Target, cell division cycle protein 20 (the sequence may be one domain of it): MPARPRTTLHEHSAAVKALAWCPWERHLLASGGGTADRCIKFWHGATGASLQSVHTGSQVCGLLWSPSERELLSSHGFSQNELCLWSYPRMTRLREFTGHTARVLHIALSPDGGSVVSAAADETLRFWNVFAPRGAASTRFGSAAHFAAQCGIR
Starting binder, a nanobody, with both chains numbered sequentially: QVQLVESGGGLVQAGGSLRLSCAASGFISDDNHIHWYRQAPGKEREWVAAILLLNDSTHYADSVKGRFTISRDNAKNTVYLQMNSLKPEDTAVYYCNVAILGRGGRVSDYWGQGTQVTVSS

Here is the predicted structure of the unmutated complex.
Amino acid sequence: MPARPRTTLHEHSAAVKALAWCPWERHLLASGGGTADRCIKFWHGATGASLQSVHTGSQVCGLLWSPSERELLSSHGFSQNELCLWSYPRMTRLREFTGHTARVLHIALSPDGGSVVSAAADETLRFWNVFAPRGAASTRFGSAAHFAAQCGIR
Amino acid sequence: QVQLVESGGGLVQAGGSLRLSCAASGFISDDNHIHWYRQAPGKEREWVAAILLLNDSTHYADSVKGRFTISRDNAKNTVYLQMNSLKPEDTAVYYCNVAILGRGGRVSDYWGQGTQVTVSS
């Protein structure tokens, strides 16, 4: 059997830099475009149907879905080199995480879903409390109050 | 508990129209899409259309775009699929579907029993 793609999607107007399959919605795929595009696009991955496109204002270098809440994290480059947390499907910016001094190239999720690590062109790795861990209730953004309440810490 | 019940299927000649209904019971948050799928004899189930309950935005597979319209009636908790310009290849059992994200990340996937659409030449 020759190796070839099942389908090809052409709507991004720059390099497609980010991809993430949604863990809780069948066939939901998010993709992120580079500097000339700056969009997060959503697709039905089995058919290639375009579901939604959201202009973020900066190249989209990484995407991660929350394992437990209807949220998506994106990472960006110039000008703020931020991570941005979005509600899905409203795509409201819930929070921004700044600190990197150059383009945030990759983001990854810990096995329990409670930590995100970002890797950037500033030669640093940074660790963030973004999502609730799998199986946990009421944890948001890893705040000390929320984390302490979840863990029963005085 | 979510239940979905499809209705409105039947036999129709090519070029004709049908309107399918998906009546939902139980709570479904407006953050969800309601989907239509179809399965023809001997084929895998394929996605047809979706509507986002939040704002009624609609999405279609290429094979039905321009011919099918998904819509809903909030007062009746019902999603519709208006099928125009029907072709024999539209013959299938049509299902409605919602996948609901619960606490702790558990996903519950709900399907109706399906309604048969047969398009004769």

All structures and outcomes here were computed: each judgement of better or poorer rests on how a structure prediction model rated the interface, and no experiment has confirmed any of them.

## Trial 1: Leu52→Glu

The first change was made to the starting binder, which served as the current lead. Leu52 sits in CDR2, the second binding loop, where its greasy side chain lay against target Pro89. The change put a negatively charged glutamate there.

This candidate was a far poorer predicted binder, and the starting binder remained the current lead. The model did not settle on a dependable position for Glu52, so its contacts cannot be read. A likely reason is that a charged side chain is a poor replacement for a greasy one against proline.

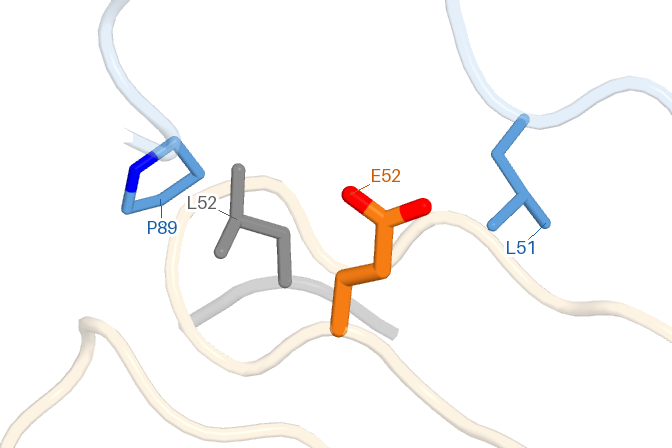
Close-up of Leu52→Glu, with the old side chain in gray, the new one in orange and target residues Leu51 and Pro89 in blue. Here and below, any dashes link polar atoms that lie close in one sampled model; some don't hold up in repeat predictions, and the text doesn't count them.

## Trial 2: Leu52→Val/Leu54→Arg

Two CDR2 residues changed together. Leu52 packed against target Pro89, and Leu54 lay against target Arg90. Valine is a shorter greasy residue than leucine, while arginine is long and positively charged.

Compared with the current lead, the pair made a far poorer predicted binder, and it was not carried forward. Neither new side chain had a trustworthy placement. Arg54 may have been repelled by the like charge of target Arg90, but the trial cannot divide the loss between the two changes.

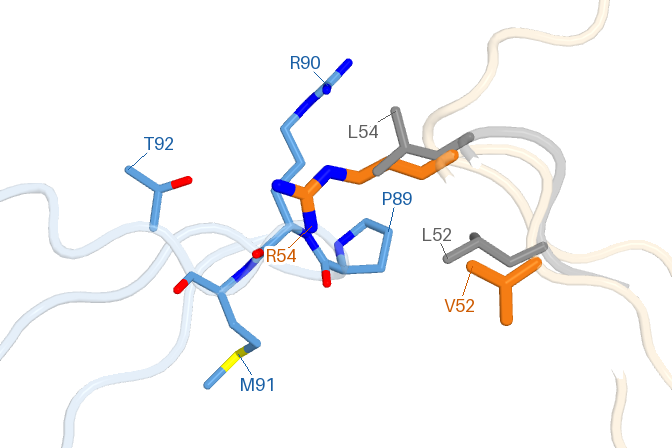
Close-up of Leu52→Val/Leu54→Arg, laid onto the earlier design's pose, with target residues Pro89, Arg90, Met91 and Thr92.

## Trial 3: Gly105→Ala

Gly105 is in CDR3, the third binding loop. Having no side chain, it only grazed target Pro67 and Ser68. Alanine added a single methyl group.

The result was a poorer predicted binder, so the current lead stayed unchanged. Ala105 actually made firmer contact with target Ser68, so the contacts do not explain the loss. One possibility is that the loop relied on the backbone freedom that glycine allows.

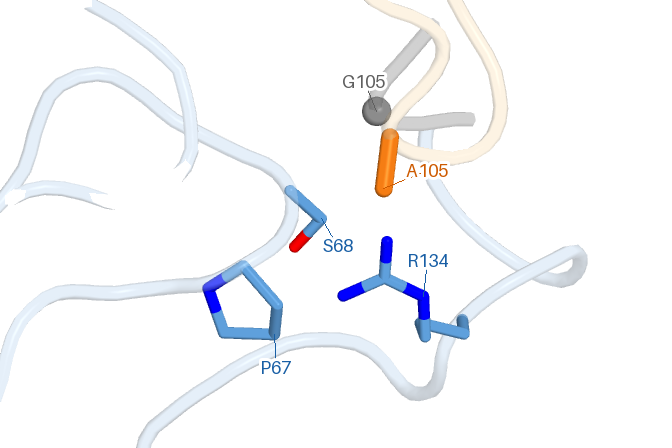
Close-up of Gly105→Ala, with target residues Pro67, Ser68 and Arg134.

## Trial 4: His33→Phe

His33, in CDR1, the first binding loop, packed against target Tyr88. Phenylalanine kept an aromatic ring at the position but removed the polar nitrogens.

This candidate was a better predicted binder than the starting design and became the current lead. Phe33 still packed against target Tyr88. The gain probably reflects a less polar ring being better suited to an aromatic neighbor.

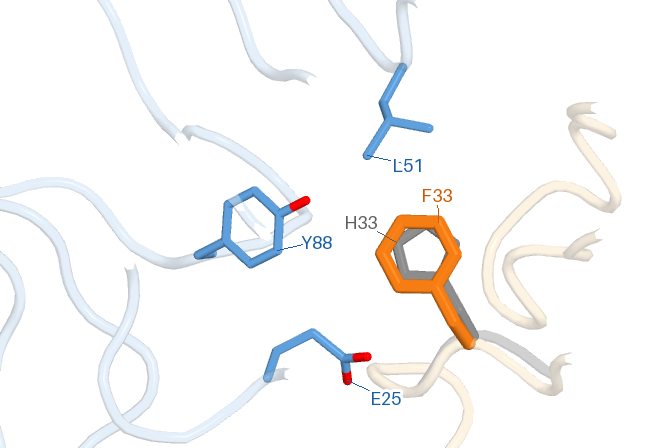
Close-up of His33→Phe, with target residues Glu25, Leu51 and Tyr88.

## Trial 5: His59→Phe

With Phe33 in place, the next change fell at the far end of CDR2. His59 packed against target Leu51, and its side chain also hydrogen-bonded to the backbone of target Ser50. Phenylalanine could keep the packing but not the hydrogen bond.

Again the candidate was a better predicted binder, and it replaced the current lead. Phe59 packed against target Leu51 without the hydrogen bond. The likely inference is that a fully greasy ring against leucine was worth more here than the polar contact.

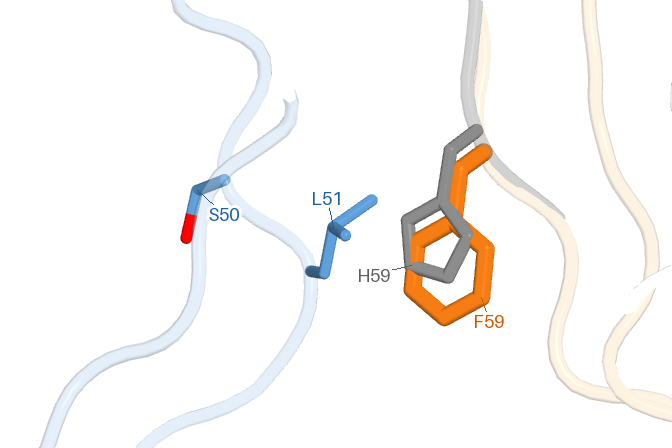
Close-up of His59→Phe, with target residues Ser50 and Leu51.

## Trial 6: Ala99→Leu/Gly102→Tyr

Both changes were in CDR3. Ala99 made only slight contact with target Trp24, Glu25 and Arg70, and Gly102 just brushed target Ser68. Each gave way to a larger side chain.

Together they made a better predicted binder than the current lead, and both were carried forward. Leu99 now packed against target Glu25 and Arg26, while Tyr102 still only brushed target Ser68. Nearby, the binder's Asn97 gained a hydrogen bond to target Arg26. The larger Leu99 may have filled space that alanine left open, but the two changes were never tested apart.

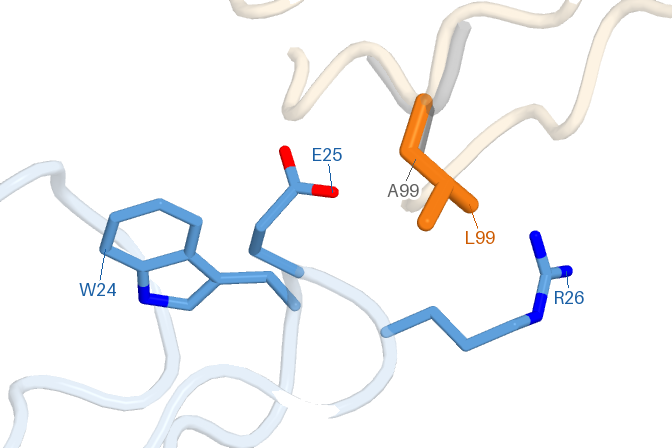
Close-up of Ala99→Leu, with target residues Trp24, Glu25 and Arg26.

## Trial 7: Leu52→Glu/Phe59→His

This pair returned to CDR2 in the current lead. Leu52 packed against target Pro89, and Phe59 against target Leu51. Glutamate brought a negative charge, and histidine restored the starting residue at 59.

The candidate was a far poorer predicted binder, and the current lead held. Glu52 only skimmed target Leu51, while His59 still packed against that same residue. The binder's Tyr37 gained a hydrogen bond to target His27, with no overall benefit. Loss of the greasy contact with target Pro89 is a plausible cause, though His59 may have contributed.

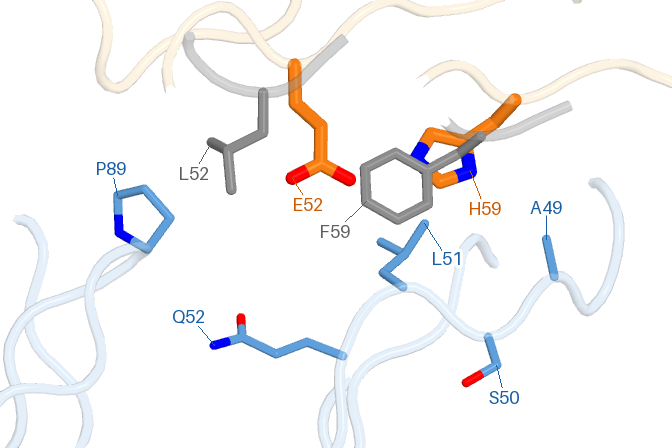
Close-up of Leu52→Glu/Phe59→His, with target residues Ala49, Ser50, Leu51, Gln52 and Pro89.

## Trial 8: Leu52→Asp

Here Leu52, still packed against target Pro89, was changed alone. Aspartate is negatively charged, like glutamate, but shorter.

It, too, was a far poorer predicted binder, and it was dropped. Asp52 held no lasting contact with the target, and the whole binder shifted. Asp31 lost its packing on target Pro89, Phe33 left target Tyr88, and Trp47 traded target Ala49 for target His27. New contacts from Phe33 to target Glu25 and from Tyr37 to target Arg26 did not make up for this. The small, charged side chain probably could not replace leucine's greasy contact.

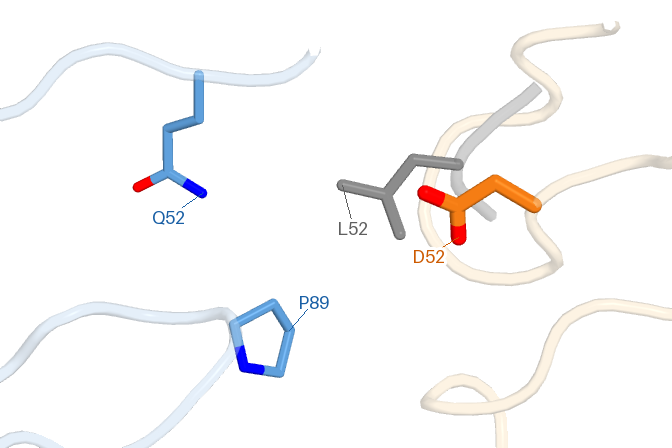
Close-up of Leu52→Asp, with target residues Gln52 and Pro89.

## Trial 9: Leu54→Gln/Gly105→Ala

One change was in CDR2 and one in CDR3. Leu54 packed against target Pro89 and Arg90, and Gly105 lightly touched target Pro67 and Ser68. Glutamine is polar but close to leucine in size.

The pair was a poorer predicted binder, leaving the current lead as it was. Gln54 kept both of its neighbors, and Ala105 packed against target Ser68. However, the backbone hydrogen bond between the binder's Gly104 and target Gly135 disappeared. Alanine at 105 had also done worse alone in an earlier background, so it may explain the loss; the effect of Gln54 cannot be separated.

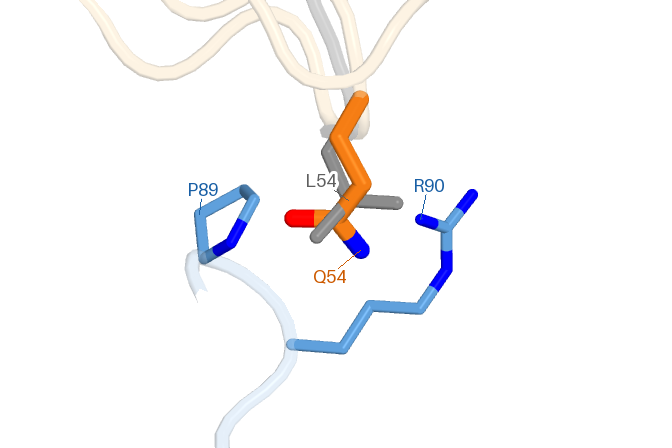
Close-up of Leu54→Gln, with target residues Pro89 and Arg90.

## Trial 10: Ile100→Trp

Ile100, in CDR3, barely met target Arg70. Tryptophan offered a much larger, aromatic surface.

That made a poorer predicted binder, and the change was not kept. Trp100 touched target Arg70 no more firmly than isoleucine had, and Asn97 lost its hydrogen bond to target Arg26. The added bulk may have disturbed the loop without earning any contact of its own.

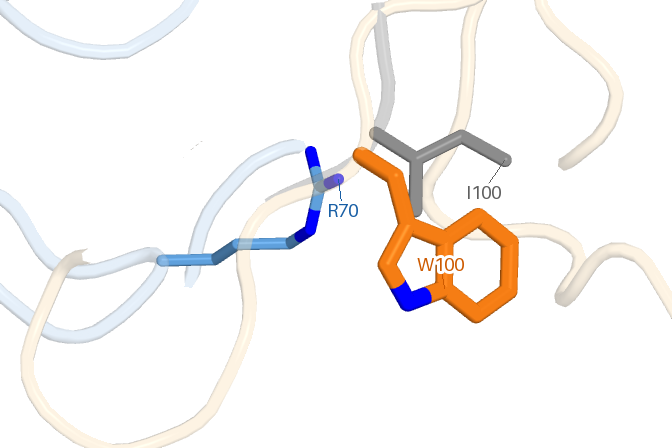
Close-up of Ile100→Trp, with target residue Arg70.

## Trial 11: Gly105→Phe

Gly105 came up again, this time alone in the current lead, where it still only grazed target Pro67 and Ser68. Phenylalanine is far larger than alanine.

The candidate was a poorer predicted binder, so glycine stayed. Phe105 packed against target Pro67, Ser68, Pro133 and Arg134, yet the backbone hydrogen bond between Gly104 and target Gly135 was lost. As with alanine, more contact did not mean a better prediction, which fits the idea that this stretch of loop needed glycine's freedom.

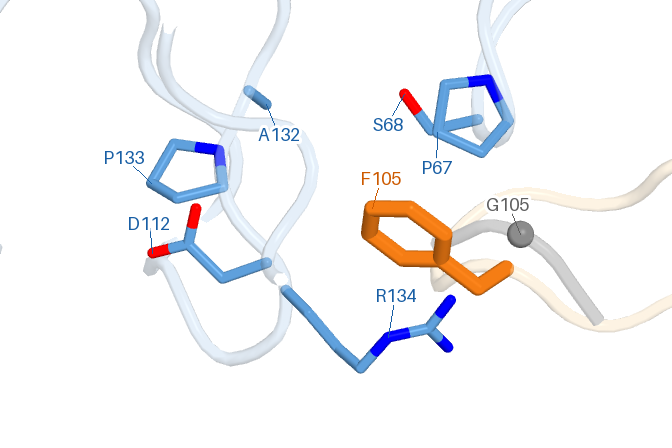
Close-up of Gly105→Phe, with target residues Pro67, Ser68, Asp112, Ala132, Pro133 and Arg134.

## Trial 12: Leu52→Lys/Leu54→Val

In CDR2, Leu52 packed against target Pro89, and Leu54 against target Pro89 and Arg90. Lysine introduced a positive charge, while valine was a modest trim.

The current lead was not displaced: this was a far poorer predicted binder. Lys52 hydrogen-bonded to target Gln52 but no longer packed against target Pro89. Val54 kept both of leucine's neighbors, and Tyr37 gained a hydrogen bond to target His27. The new polar contacts seemingly did not repay the lost greasy one, although the share due to Val54 is unknown.

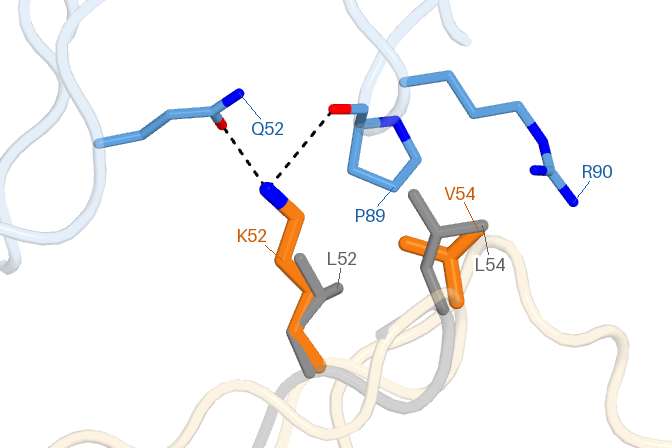
Close-up of Leu52→Lys/Leu54→Val, with target residues Gln52, Pro89 and Arg90.

## Trial 13: Asn32→Thr/Phe59→His

Asn32, in CDR1, hydrogen-bonded to target Arg70, and Phe59 packed against target Leu51. Threonine is also polar but differs in shape, and histidine was the starting residue at 59.

As a pair they gave a far poorer predicted binder and were set aside. Thr32 merely brushed target Arg70, while His59 still packed against target Leu51. Asp31 switched its salt bridge from target Arg90 to target Arg70, and Leu54 lost target Pro89. Losing Asn32's hydrogen bond may have unsettled this region, but the two changes cannot be told apart.

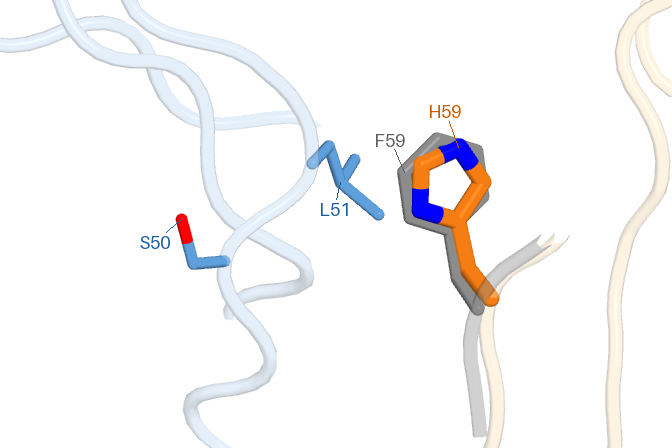
Close-up of Phe59→His, with target residues Ser50 and Leu51.

## Trial 14: Leu52→Ile/Phe59→His

Leu52 packed against target Pro89, and Phe59 against target Leu51. Isoleucine is as greasy as leucine but branches differently.

Even so, the candidate was a far poorer predicted binder, and the current lead remained. Ile52 still packed against target Pro89. His59 packed against target Leu51 and hydrogen-bonded to the backbone of target Ser50 and Leu51. Asn97 lost its bond to target Arg26, but the contacts do not account for so large a drop.

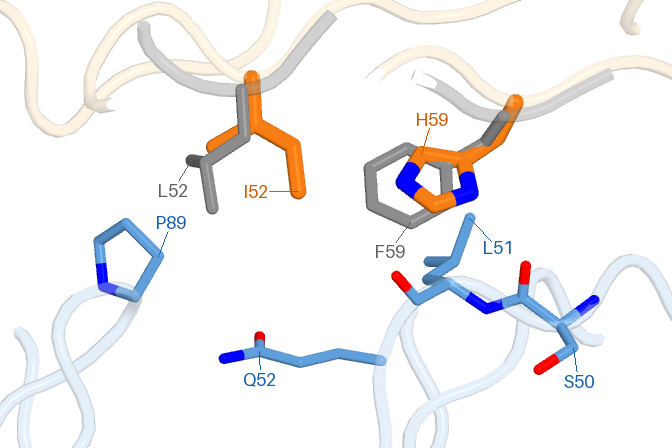
Close-up of Leu52→Ile/Phe59→His, with target residues Ser50, Leu51, Gln52 and Pro89.

## Trial 15: Phe59→Leu

Phe59, packed against target Leu51, was changed alone. Leucine is greasy but has no aromatic ring.

This was a poorer predicted binder, and phenylalanine was retained. Leu59 reached target His44 as well as Leu51, but Phe33 moved from target Tyr88 to target Leu51, and Trp47 lost target Ala49. The position seems to favor an aromatic ring, not just any greasy side chain.

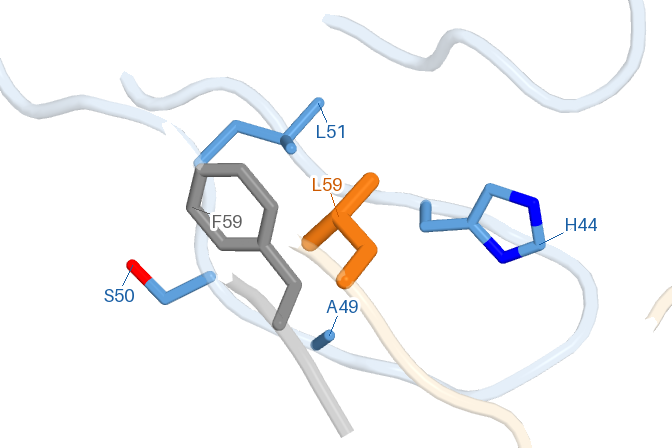
Close-up of Phe59→Leu, with target residues His44, Ala49, Ser50 and Leu51.

## Trial 16: Leu52→Asn/Leu54→Thr

Leu52 packed against target Pro89, and Leu54 against target Pro89 and Arg90. Both were replaced by smaller, polar residues.

The pair was a far poorer predicted binder and was rejected. Asn52 found no stable partner, and Thr54 just touched target Pro89. Asp31 lost both its packing on target Pro89 and its salt bridge with target Arg90, and Phe33 left target Tyr88. Tyr37 gained target Arg26 and Leu99 gained target Trp24. Removing two greasy side chains together probably weakened the hold on target Pro89.

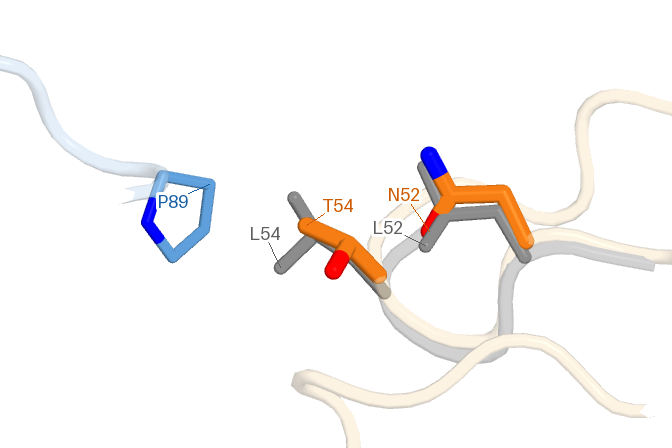
Close-up of Leu52→Asn/Leu54→Thr, with the old binder laid onto the new pose and target residue Pro89.

## The final design

The last current lead carried His33→Phe, His59→Phe and Ala99→Leu/Gly102→Tyr. It was a far better predicted binder than the starting design.

Final binder: QVQLVESGGGLVQAGGSLRLSCAASGFISDDNFIHWYRQAPGKEREWVAAILLLNDSTFYADSVKGRFTISRDNAKNTVYLQMNSLKPEDTAVYYCNVLILYRGGRVSDYWGQGTQVTVSS

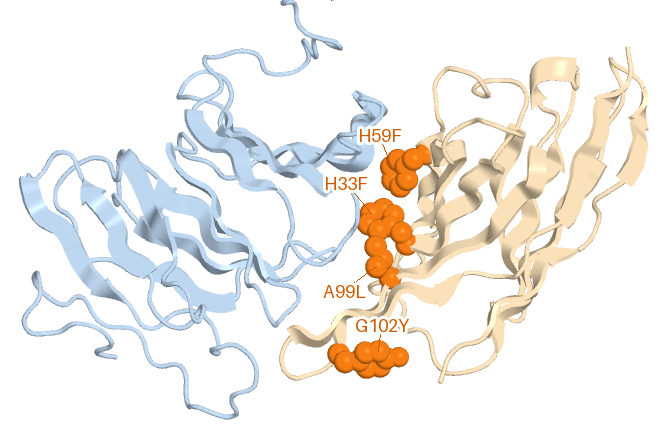
The whole final complex, with the target in pale blue, the binder in pale orange and the side chains that differ from the start as orange spheres.

## What this target wants from a binder

The predictions favored a greasy CDR2 against target Pro89. Leucine at 52 was the clearest requirement: glutamate and aspartate each failed badly alone. Valine, isoleucine, lysine and asparagine also failed, but only alongside other changes. Leucine at 54 is a sensible default, though its replacements were never tested alone.

Aromatic rings suited two positions. Phenylalanine was favored over histidine at 33, facing target Tyr88, and over both histidine and leucine at 59, facing target Leu51.

In CDR3, Leu99 and Tyr102 helped as a pair, with the new packing seen at 99. Gly105 is best left alone, since alanine and phenylalanine both did worse despite touching more of the target. Tryptophan at 100 added bulk without benefit.

The target's arginines call for acidic or polar partners. In the final model, Asp30 and Asp31 paired with target Arg90, Asp109 with target Arg26, and Asn32 and Asn97 hydrogen-bonded to target Arg70 and Arg26. The aspartates were never varied, so their value is inferred from charge alone. What to avoid, on these predictions, is charge at 52, side chains at 105, and the assumption that more contact means better binding.